Side-chain replacements in a nanobody directed at a DUF2147 domain protein

Target, a DUF2147 domain-containing protein from Beijerinckiaceae: MNHLTAAAAAIIAALSSPSVASPAGEWRIADGTANVAIRSCGANFCGYVSWAKDSDMIGKPVLISMKPNGDVWAGSIVNARDGQKYIGRMSLRGEQVLKVEGCVLGGMICGGQQWSRLK

Starting nanobody (VHH): EVQVVESGGGLVQPGGSLRLSCAASGFTLSDDLWALGWYRQAPGNQHERVAIIWRDGSTKYPDSVKGRFTISRDNAKNTGYLQMNSLKSEDTAVYYCATVYIDILRGISFYWGQGTQVTVSS

Computed backbone of the complex, before any changes:
Amino acid sequence: MNHLTAAAAAIIAALSSPSVASPAGEWRIADGTANVAIRSCGANFCGYVSWAKDSDMIGKPVLISMKPNGDVWAGSIVNARDGQKYIGRMSLRGEQVLKVEGCVLGGMICGGQQWSRLK
Amino acid sequence: EVQVVESGGGLVQPGGSLRLSCAASGFTLSDDLWALGWYRQAPGNQHERVAIIWRDGSTKYPDSVKGRFTISRDNAKNTGYLQMNSLKSEDTAVYYCATVYIDILRGISFYWGQGTQVTVSS
């Protein structure tokens, strides 16, 4: 009785998974006076001061409920010193730069900084 | 003390070009904490941002002007520019430059000038 064992060719599919850049990580703000740790908070992202020249700022929330909306995240930017909230947006330029915008007048007039990834 | 002054507006035919200037004083455009933007307001409308430039020279435009408008700056002259090409009647507005300062430690401040009129008409 001859049993022919079919050699199963292992198909190694080189699946090119899309590289999904995330705002999570540690970021240095534009003037270098603070770093912000961004982490998931539920379905959104939140950011906290992870280091600052003014040590009283460490631990303060600065990004709240940054919800995915297309190629940006939108939520609130918070002044760490007094807790004032502004409409905020952030987006990635590559993996190393986070463009962060704060807005007044109901989101109509916005300005921004660029933060650099540390981790 | 922070000031921006717009110039270069005028009357132009559809398809034409204009270059607006934004002379800054009381701050330095190359400051990492400052962004430069161009805004416009047509009668009866709210302000619309038409361009922003960051420290690294990167830019952002809404779809309504993308490909036609180019923001730039000359740090040596402390002056920003808006090059407007292929102008359309819907581009008619008062144009403002503004500097907007955002800092998670200090909040948001903004300053803008009196504006310069751009009229696109036959």
């Amino acid at each position: 009785m001859n049993h022919l064992t079919a050699a199963a060719a292992a198909i190694i599919a080189a699946l090119s998974s899309p590289s999904v850049a995330s705002p999570a990580g540690e970021w240095r703000i534009a003037d270098g006076t603070a770093n912000v740790a961004i982490r998931s908070c539920g379905a959104n992202f939140c950011g906290y001061v992870s280091w600052a020249k003014d040590s009283d700022m460490i631990g303060k929330p600065v990004l709240i409920s940054m919800k995915p909306n297309g190629d940006v995240w939108a939520g609130s930017i918070v002044n760490a010193r007094d807790g004032q909230k502004y409409i905020g947006r952030m987006s990635l330029r590559g993996e190393q730069v986070l463009k962060v915008e704060g807005c007044v007048l109901g989101g109509m007039i916005c300005g921004g900084q660029q933060w650099s990834r540390l981790k | 003390e922070v000031q921006v002054v717009e110039s270069g507006g005028g009357l132009v035919q559809p398809g034409g070009s204009l270059r607006l200037s934004c002379a800054a004083s009381g701050f330095t455009l190359s400051d990492d904490l400052w962004a430069l933007g161009w805004y416009r307001q047509a009668p009866g409308n709210q302000h619309e941002r038409v361009a922003i430039i960051w420290r690294d020279g990167s830019t952002k435009y809404p779809d309504s002007v993308k490909g036609r408008f180019t923001i730039s700056r000359d740090n040596a002259k402390n002056t920003g520019y808006l090059q407007m090409n292929s102008l359309k009647s819907e581009d008619t507005a008062v144009y403002y430059c503004a500097t907007v300062y955002i800092d998670i430690l200090r909040g948001i401040s903004f300053y803008w000038g009196q504006g310069t009129q751009v009229t696109v008409s036959s």

The site lay mostly on the target's strands, combining nonpolar side chains and small glycines with charged residues such as Asp31, Lys99 and Glu101. The nanobody met it with all three binding loops (CDR1 to CDR3) and part of its framework. All structures were predicted, and effects on binding were computed from them rather than measured.

Numbering is sequential along each chain and follows no antibody scheme. Below, residues belong to the binder unless assigned to the target. Each design was built on, and compared with, the best sequence so far, called the parent sequence.

The first design combined L33N, D56Q and I104W. Leu33 in CDR1 had touched target Asp31, while Asp56 in CDR2 formed a salt bridge with target Arg93 and a hydrogen bond with target Gln114. Ile104 in CDR3 had nestled against target Ile29, Val62 and Trp115. Predicted affinity decreased, and no reliable complex emerged. Tryptophan may have been too bulky for that nonpolar pocket, although its effect was not isolated.

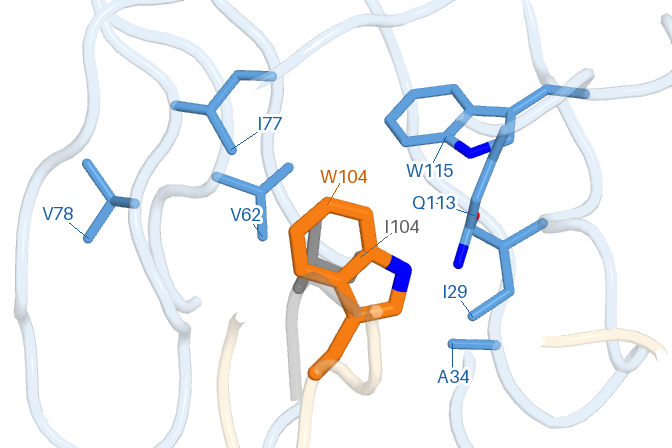
I104W near target Ile29, Val62 and Trp115, with the old side chain gray, the new one orange and target residues blue. Throughout, dashed lines are the polar contacts of just the one model drawn; the description keeps to bonds found in a majority of the models.

L33N was next joined by W54S and D56L. Besides the Leu33 and Asp56 contacts, this involved Trp54 in CDR2, which had rested against target Lys99 and Gln113. The design scored below the parent sequence and could not be placed with confidence. Loss of the broad tryptophan ring was one possible cause.

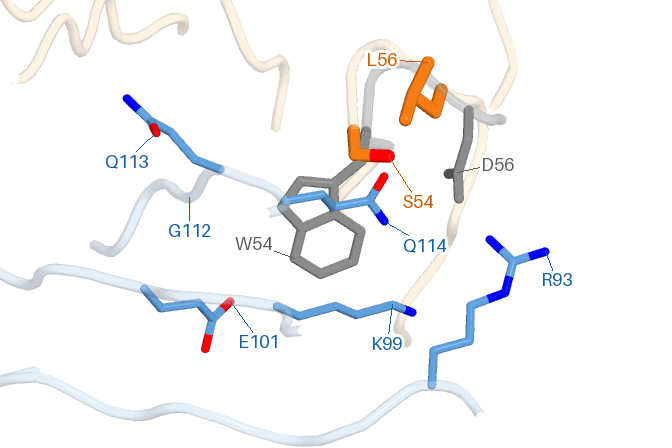
W54S and D56L laid onto the earlier pose, beside target Arg93, Lys99, Gln113 and Gln114.

Another design carried A35D, D56S and D103H. Ala35 in CDR1 had grazed target Gly112, Asp56 had paired with target Arg93, and Asp103 in CDR3 had sat near the similarly charged target Asp31. Predicted affinity increased, and all three replacements were carried forward. Asp35 met target Gly111 and hydrogen-bonded to the backbone of target Gly112, while His103 hydrogen-bonded to target Asp31 and Thr33. These bonds and the relief of repulsion probably outweighed the loss of position 56's contacts and of a bond from Ser58 to target Lys99.

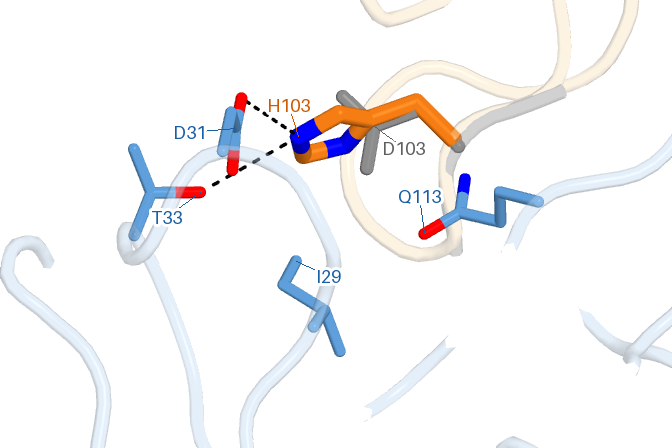
D103H beside target Asp31 and Thr33.

W54A, G107T and I108F followed. Trp54 had by now only skimmed target Glu101. In CDR3, Gly107 had brushed target Asn79 and Tyr86, and Ile108 had lain against target Tyr86, Gly102 and Val104. The set was predicted to be harmful. Phe108 contacted target Ile77 and Tyr86, Thr107 added little, and Ala54 made no lasting contact. The binder shifted and lost the Asp35 bond to target Gly112, perhaps to accommodate the larger ring at 108.

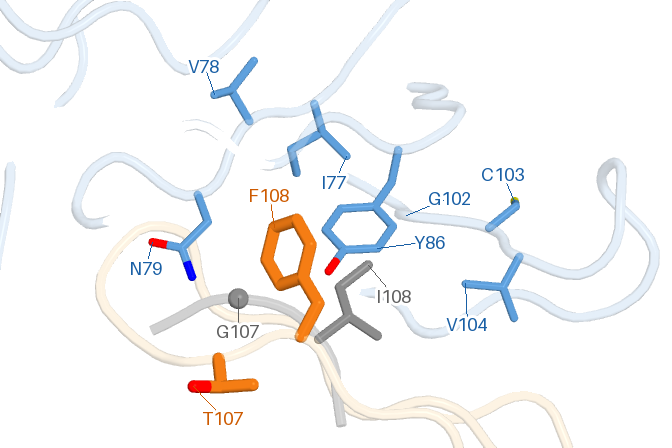
I108F and G107T near target Ile77, Asn79 and Tyr86.

V100F, I108V and F110T all fell in CDR3. Val100 had covered target Cys110 and Gly111, Ile108 the patch around target Tyr86, and Phe110 target Val104, Leu105 and Ile109. This design scored below the parent sequence. Phe100 reached additional residues, but Val108 kept only target Tyr86, Thr110 disengaged, and the binder moved, again breaking the Asp35 hydrogen bond. A small polar side chain at 110 plausibly suited the nonpolar surface poorly.

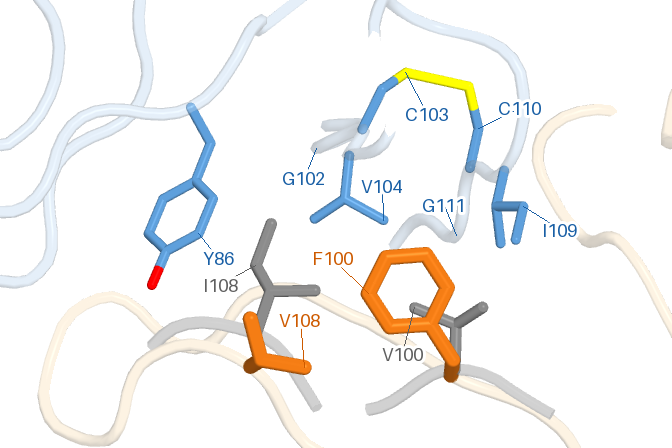
V100F and I108V with target Tyr86, Val104, Ile109 and Cys110.

D31I was then paired with I102F. The binder's Asp31 had made no stable contact, whereas Ile102 in CDR3 had touched target Gly102 and Gly112 and bonded through its backbone to target Gln113. The pair was predicted to be helpful and entered the parent sequence. Phe102 lacked that bond but spread across target Ile77, Val100, Glu101, Gly102, Gly111, Gly112 and Gln113. Glycines leave room for a flat ring to lie on the backbone, so I102F was the likelier contributor, though it was not tested alone.

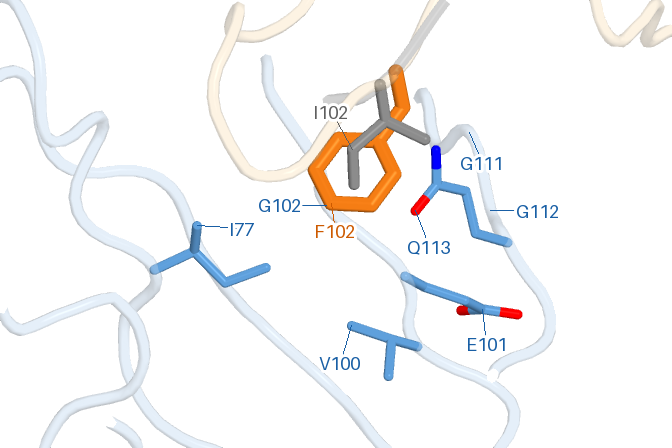
I102F among target Ile77, Val100, Gly102 and Gly112.

The next replacements were R55Y, V100S and I104H. Arg55 in CDR2 had grazed target Gln113, Val100 had contacted target Ile109, Cys110 and Gly111, and Ile104 had occupied the pocket of target Ile29, Val62, Ile77 and Trp115. Predicted affinity decreased sharply, with no dependable binding arrangement. Placing polar groups at two largely nonpolar contacts was a likely reason.

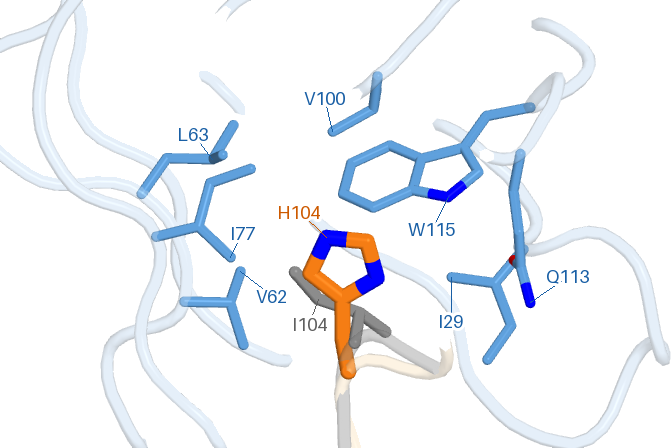
I104H with target Ile29, Val62, Ile77 and Trp115.

D35A and H103D restored two starting residues, alongside W54F. Asp35 and His103 had hydrogen-bonded to target Gly112 and Asp31, respectively, and Trp54 had leaned on target Lys99. The result scored far below the parent sequence, and its placement was uncertain. Removing both bonds while returning an acid to position 103 could account for this.

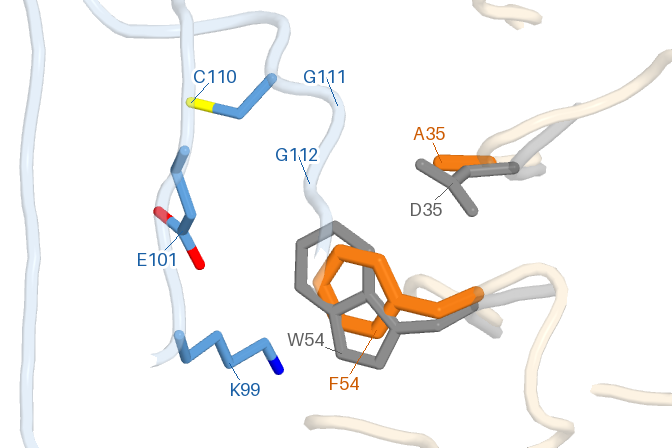
W54F and D35A laid onto the earlier pose, near target Lys99, Gly111 and Gly112.

A further design combined I108V and F110L. Ile108 had contacted target Tyr86, Cys103 and Val104, and Phe110 had covered target Val104, Leu105 and Ile109. Together they were predicted to be harmful. Val108 still met target Tyr86 and Val104 and added target Gly102, but Leu110 retained only target Ile109. Reduced coverage at 110 seemed the more probable cost.

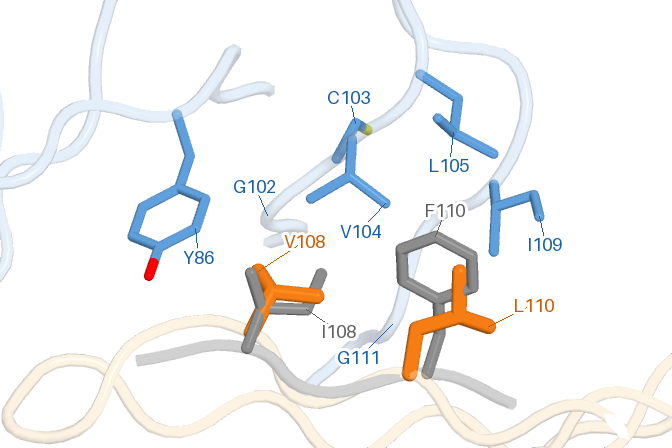
I108V and F110L beside target Tyr86, Val104, Leu105 and Ile109.

H103D was also tried with L105I. His103 had bonded to target Asp31, while Leu105 in CDR3 had touched target Met57 and made a backbone hydrogen bond to target Arg81. A large decrease in predicted affinity followed. Ile105 contacted target Ala34 and Met57 without the backbone bond, and Asp103 again faced target Asp31. Repulsion between the acids probably contributed, even though Arg106 gained a salt bridge to the same target residue.

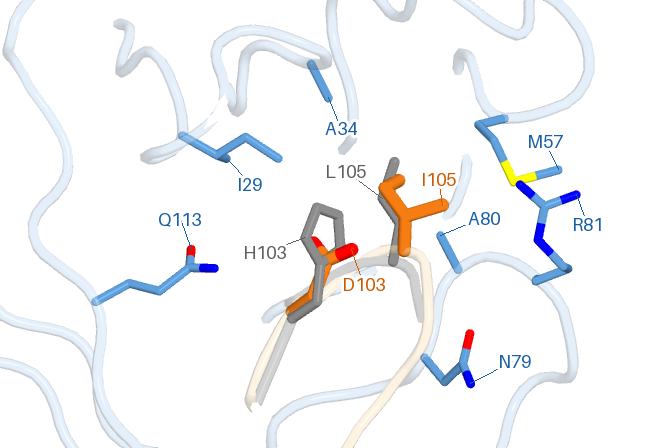
L105I and H103D with target Ala34, Met57 and Arg81.

D35Y, R55H and R106S altered one residue in each loop. Asp35 had bonded to the backbone of target Gly112, while Arg55 and Arg106 had only brushed target Gln113 and Asn79, respectively. The combination was predicted to be very harmful. Tyr35 merely grazed target Cys110, His55 had no stable partner, and Ser106 remained marginal. The lost Asp35 bond offered the simplest explanation, although removing two positive charges may also have mattered.

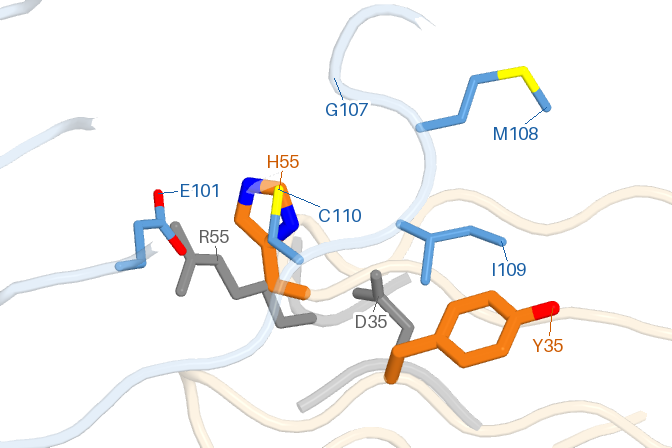
D35Y and R55H near target Glu101, Ile109 and Cys110, with the old binder laid onto the new pose.

I104V and L105R changed neighboring residues. Ile104 had sat in the pocket lined by target Val62 and Trp115, and Leu105 against target Met57. The design scored far below the parent sequence and gave no trustworthy complex. Valine may have underfilled the pocket, and arginine would have brought charge to a nonpolar contact.

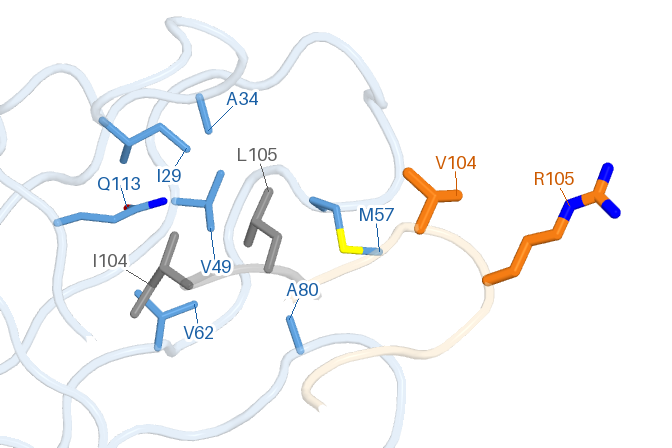
I104V and L105R laid onto the earlier pose, near target Ile29, Met57 and Val62.

W34A, K60E and I108V came next. Neither Trp34 in CDR1 nor Lys60 in CDR2 had made steady contact, while Ile108 had touched target Tyr86, Cys103 and Val104. This design scored above the parent sequence and replaced it. Glu60 formed a salt bridge with target Lys99, Val108 met target Tyr86, Gly102 and Val104, and Ala34 stayed off the interface. The backbones of Phe102 and Arg106 gained bonds to target Gln113 and Asn79, respectively. The charge reversal was a plausible source of the gain, as I108V had also appeared in lower-scoring designs, but W34A could have acted indirectly.

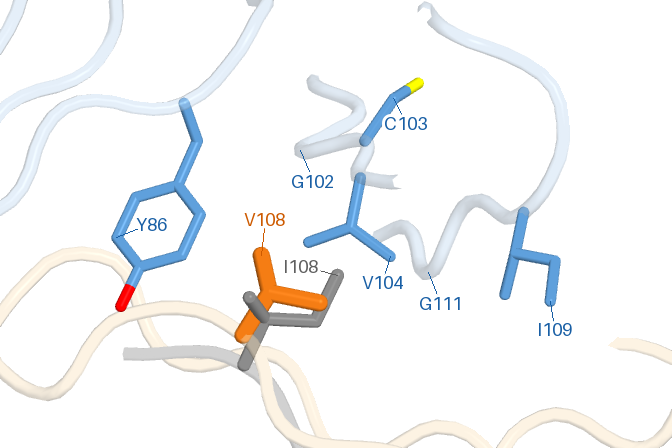
I108V beside target Tyr86, Gly102 and Val104.

T28S was combined with V100A. Thr28 in CDR1 had no lasting contact, whereas Val100 had rested on target Ile109, Cys110 and Gly111. Predicted affinity decreased. Ser28 remained uninvolved, Ala100 scarcely reached valine's former partners, and Phe102 lost part of its footprint. Alanine was probably too small to support this part of the interface.

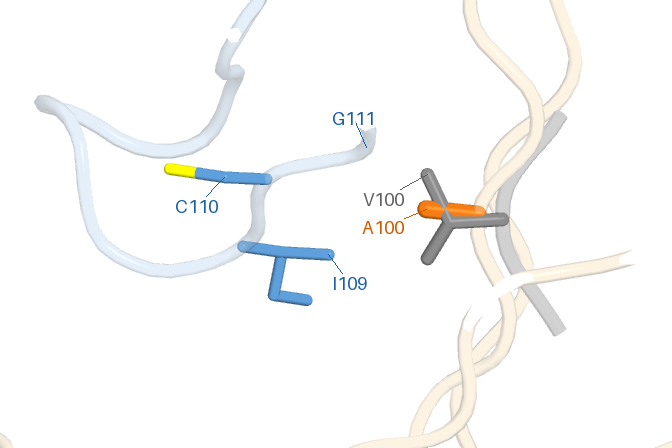
V100A with target Ile109, Cys110 and Gly111.

Another design joined L36I, V100A and F110L. Leu36 in CDR1 had no stable target partner, while Val100 and Phe110 had covered adjoining surfaces around target Ile109. It scored far below the parent sequence. Ile36 made no steady contact and Leu110 kept phenylalanine's partners, but Ala100 lost target Gly111, and the binder shifted, breaking the Asp35 bond to target Gly112. Shrinking both nonpolar side chains may have unsettled the fit.

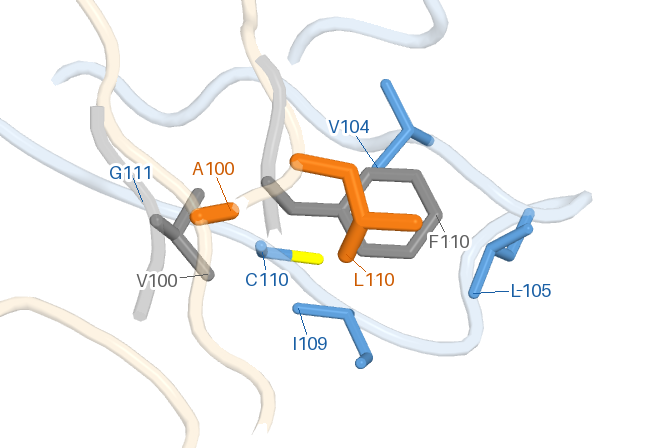
V100A and F110L near target Val104, Leu105, Ile109 and Gly111.

V100A, H103D and V108P were tested together. Val100 had covered target Ile109 through Gly111, His103 had bonded to target Asp31, and Val108 had touched target Tyr86, Gly102 and Val104. The replacements were predicted to be strongly harmful. In a shifted complex, Ala100 lost target Gly111, Pro108 lost target Gly102, and Asp103 bonded to target Gln113 but lay near target Asp31. Repulsion, looser packing and proline's constraint on the loop could each have contributed.

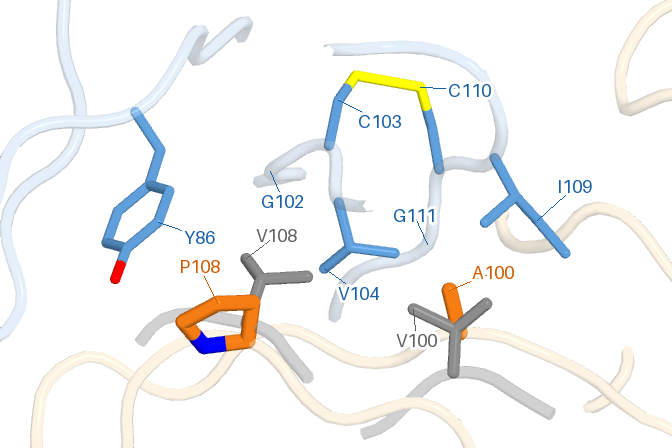
V100A and V108P with target Tyr86, Val104, Ile109 and Cys110.

W54F was paired with V108T. In the parent sequence, Trp54 had spanned target Lys99, Glu101, Gly111 and Gly112, and Val108 had met target Tyr86, Gly102 and Val104. Predicted affinity decreased greatly. Phe54 only skimmed target Lys99, and Thr108 kept just target Tyr86. The smaller ring probably lacked reach, while threonine put a hydroxyl where valine had offered a methyl group.

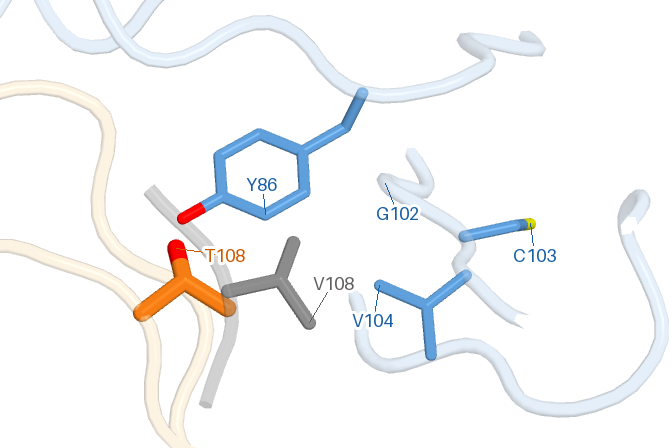
V108T beside target Tyr86, Gly102 and Val104.

The best design overall carried D31I, W34A, A35D, D56S, K60E, I102F, D103H and I108V. It scored far above the starting nanobody, and its interface was predicted with confidence.

Final sequence: EVQVVESGGGLVQPGGSLRLSCAASGFTLSIDLADLGWYRQAPGNQHERVAIIWRSGSTEYPDSVKGRFTISRDNAKNTGYLQMNSLKSEDTAVYYCATVYFHILRGVSFYWGQGTQVTVSS

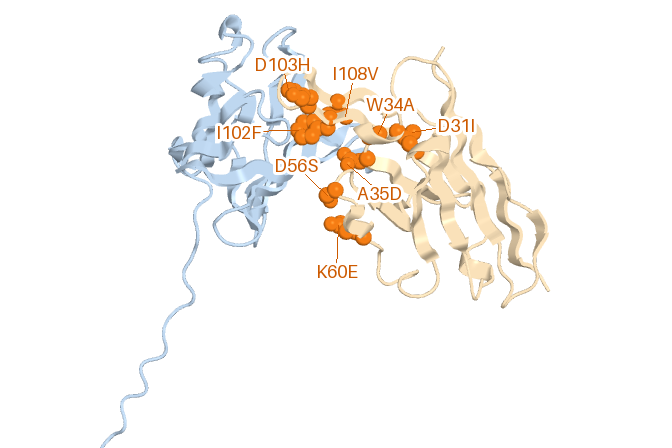
The whole final complex, with the target pale blue, the binder pale orange and side chains that differ from the start as orange spheres.

Because replacements were always tested in groups, preferences at single positions remained inferences. The predictions favored a largely nonpolar CDR3: an aromatic ring at 102 over the target's glycine-rich strands, isoleucine at 104 in the pocket by target Trp115, and leucine at 105 against target Met57. Val100, Phe110 and valine or isoleucine at 108 covered the surface around target Tyr86, Val104 and Ile109. Framework residues Tyr39, His47 and Trp112 extended this cover to target Met108.

Around that core, the predictions favored Asp35 bonding to the backbone of target Gly112, His103 bonding to target Asp31, and both the broad Trp54 ring and the acidic Glu60 at target Lys99. They disfavored designs with an acid at 103, alanine or tyrosine at 35, smaller side chains at 54, 100 or 110, phenylalanine at 100 or 108, any tested replacement of Ile104, or polar groups at the nonpolar CDR3 contacts.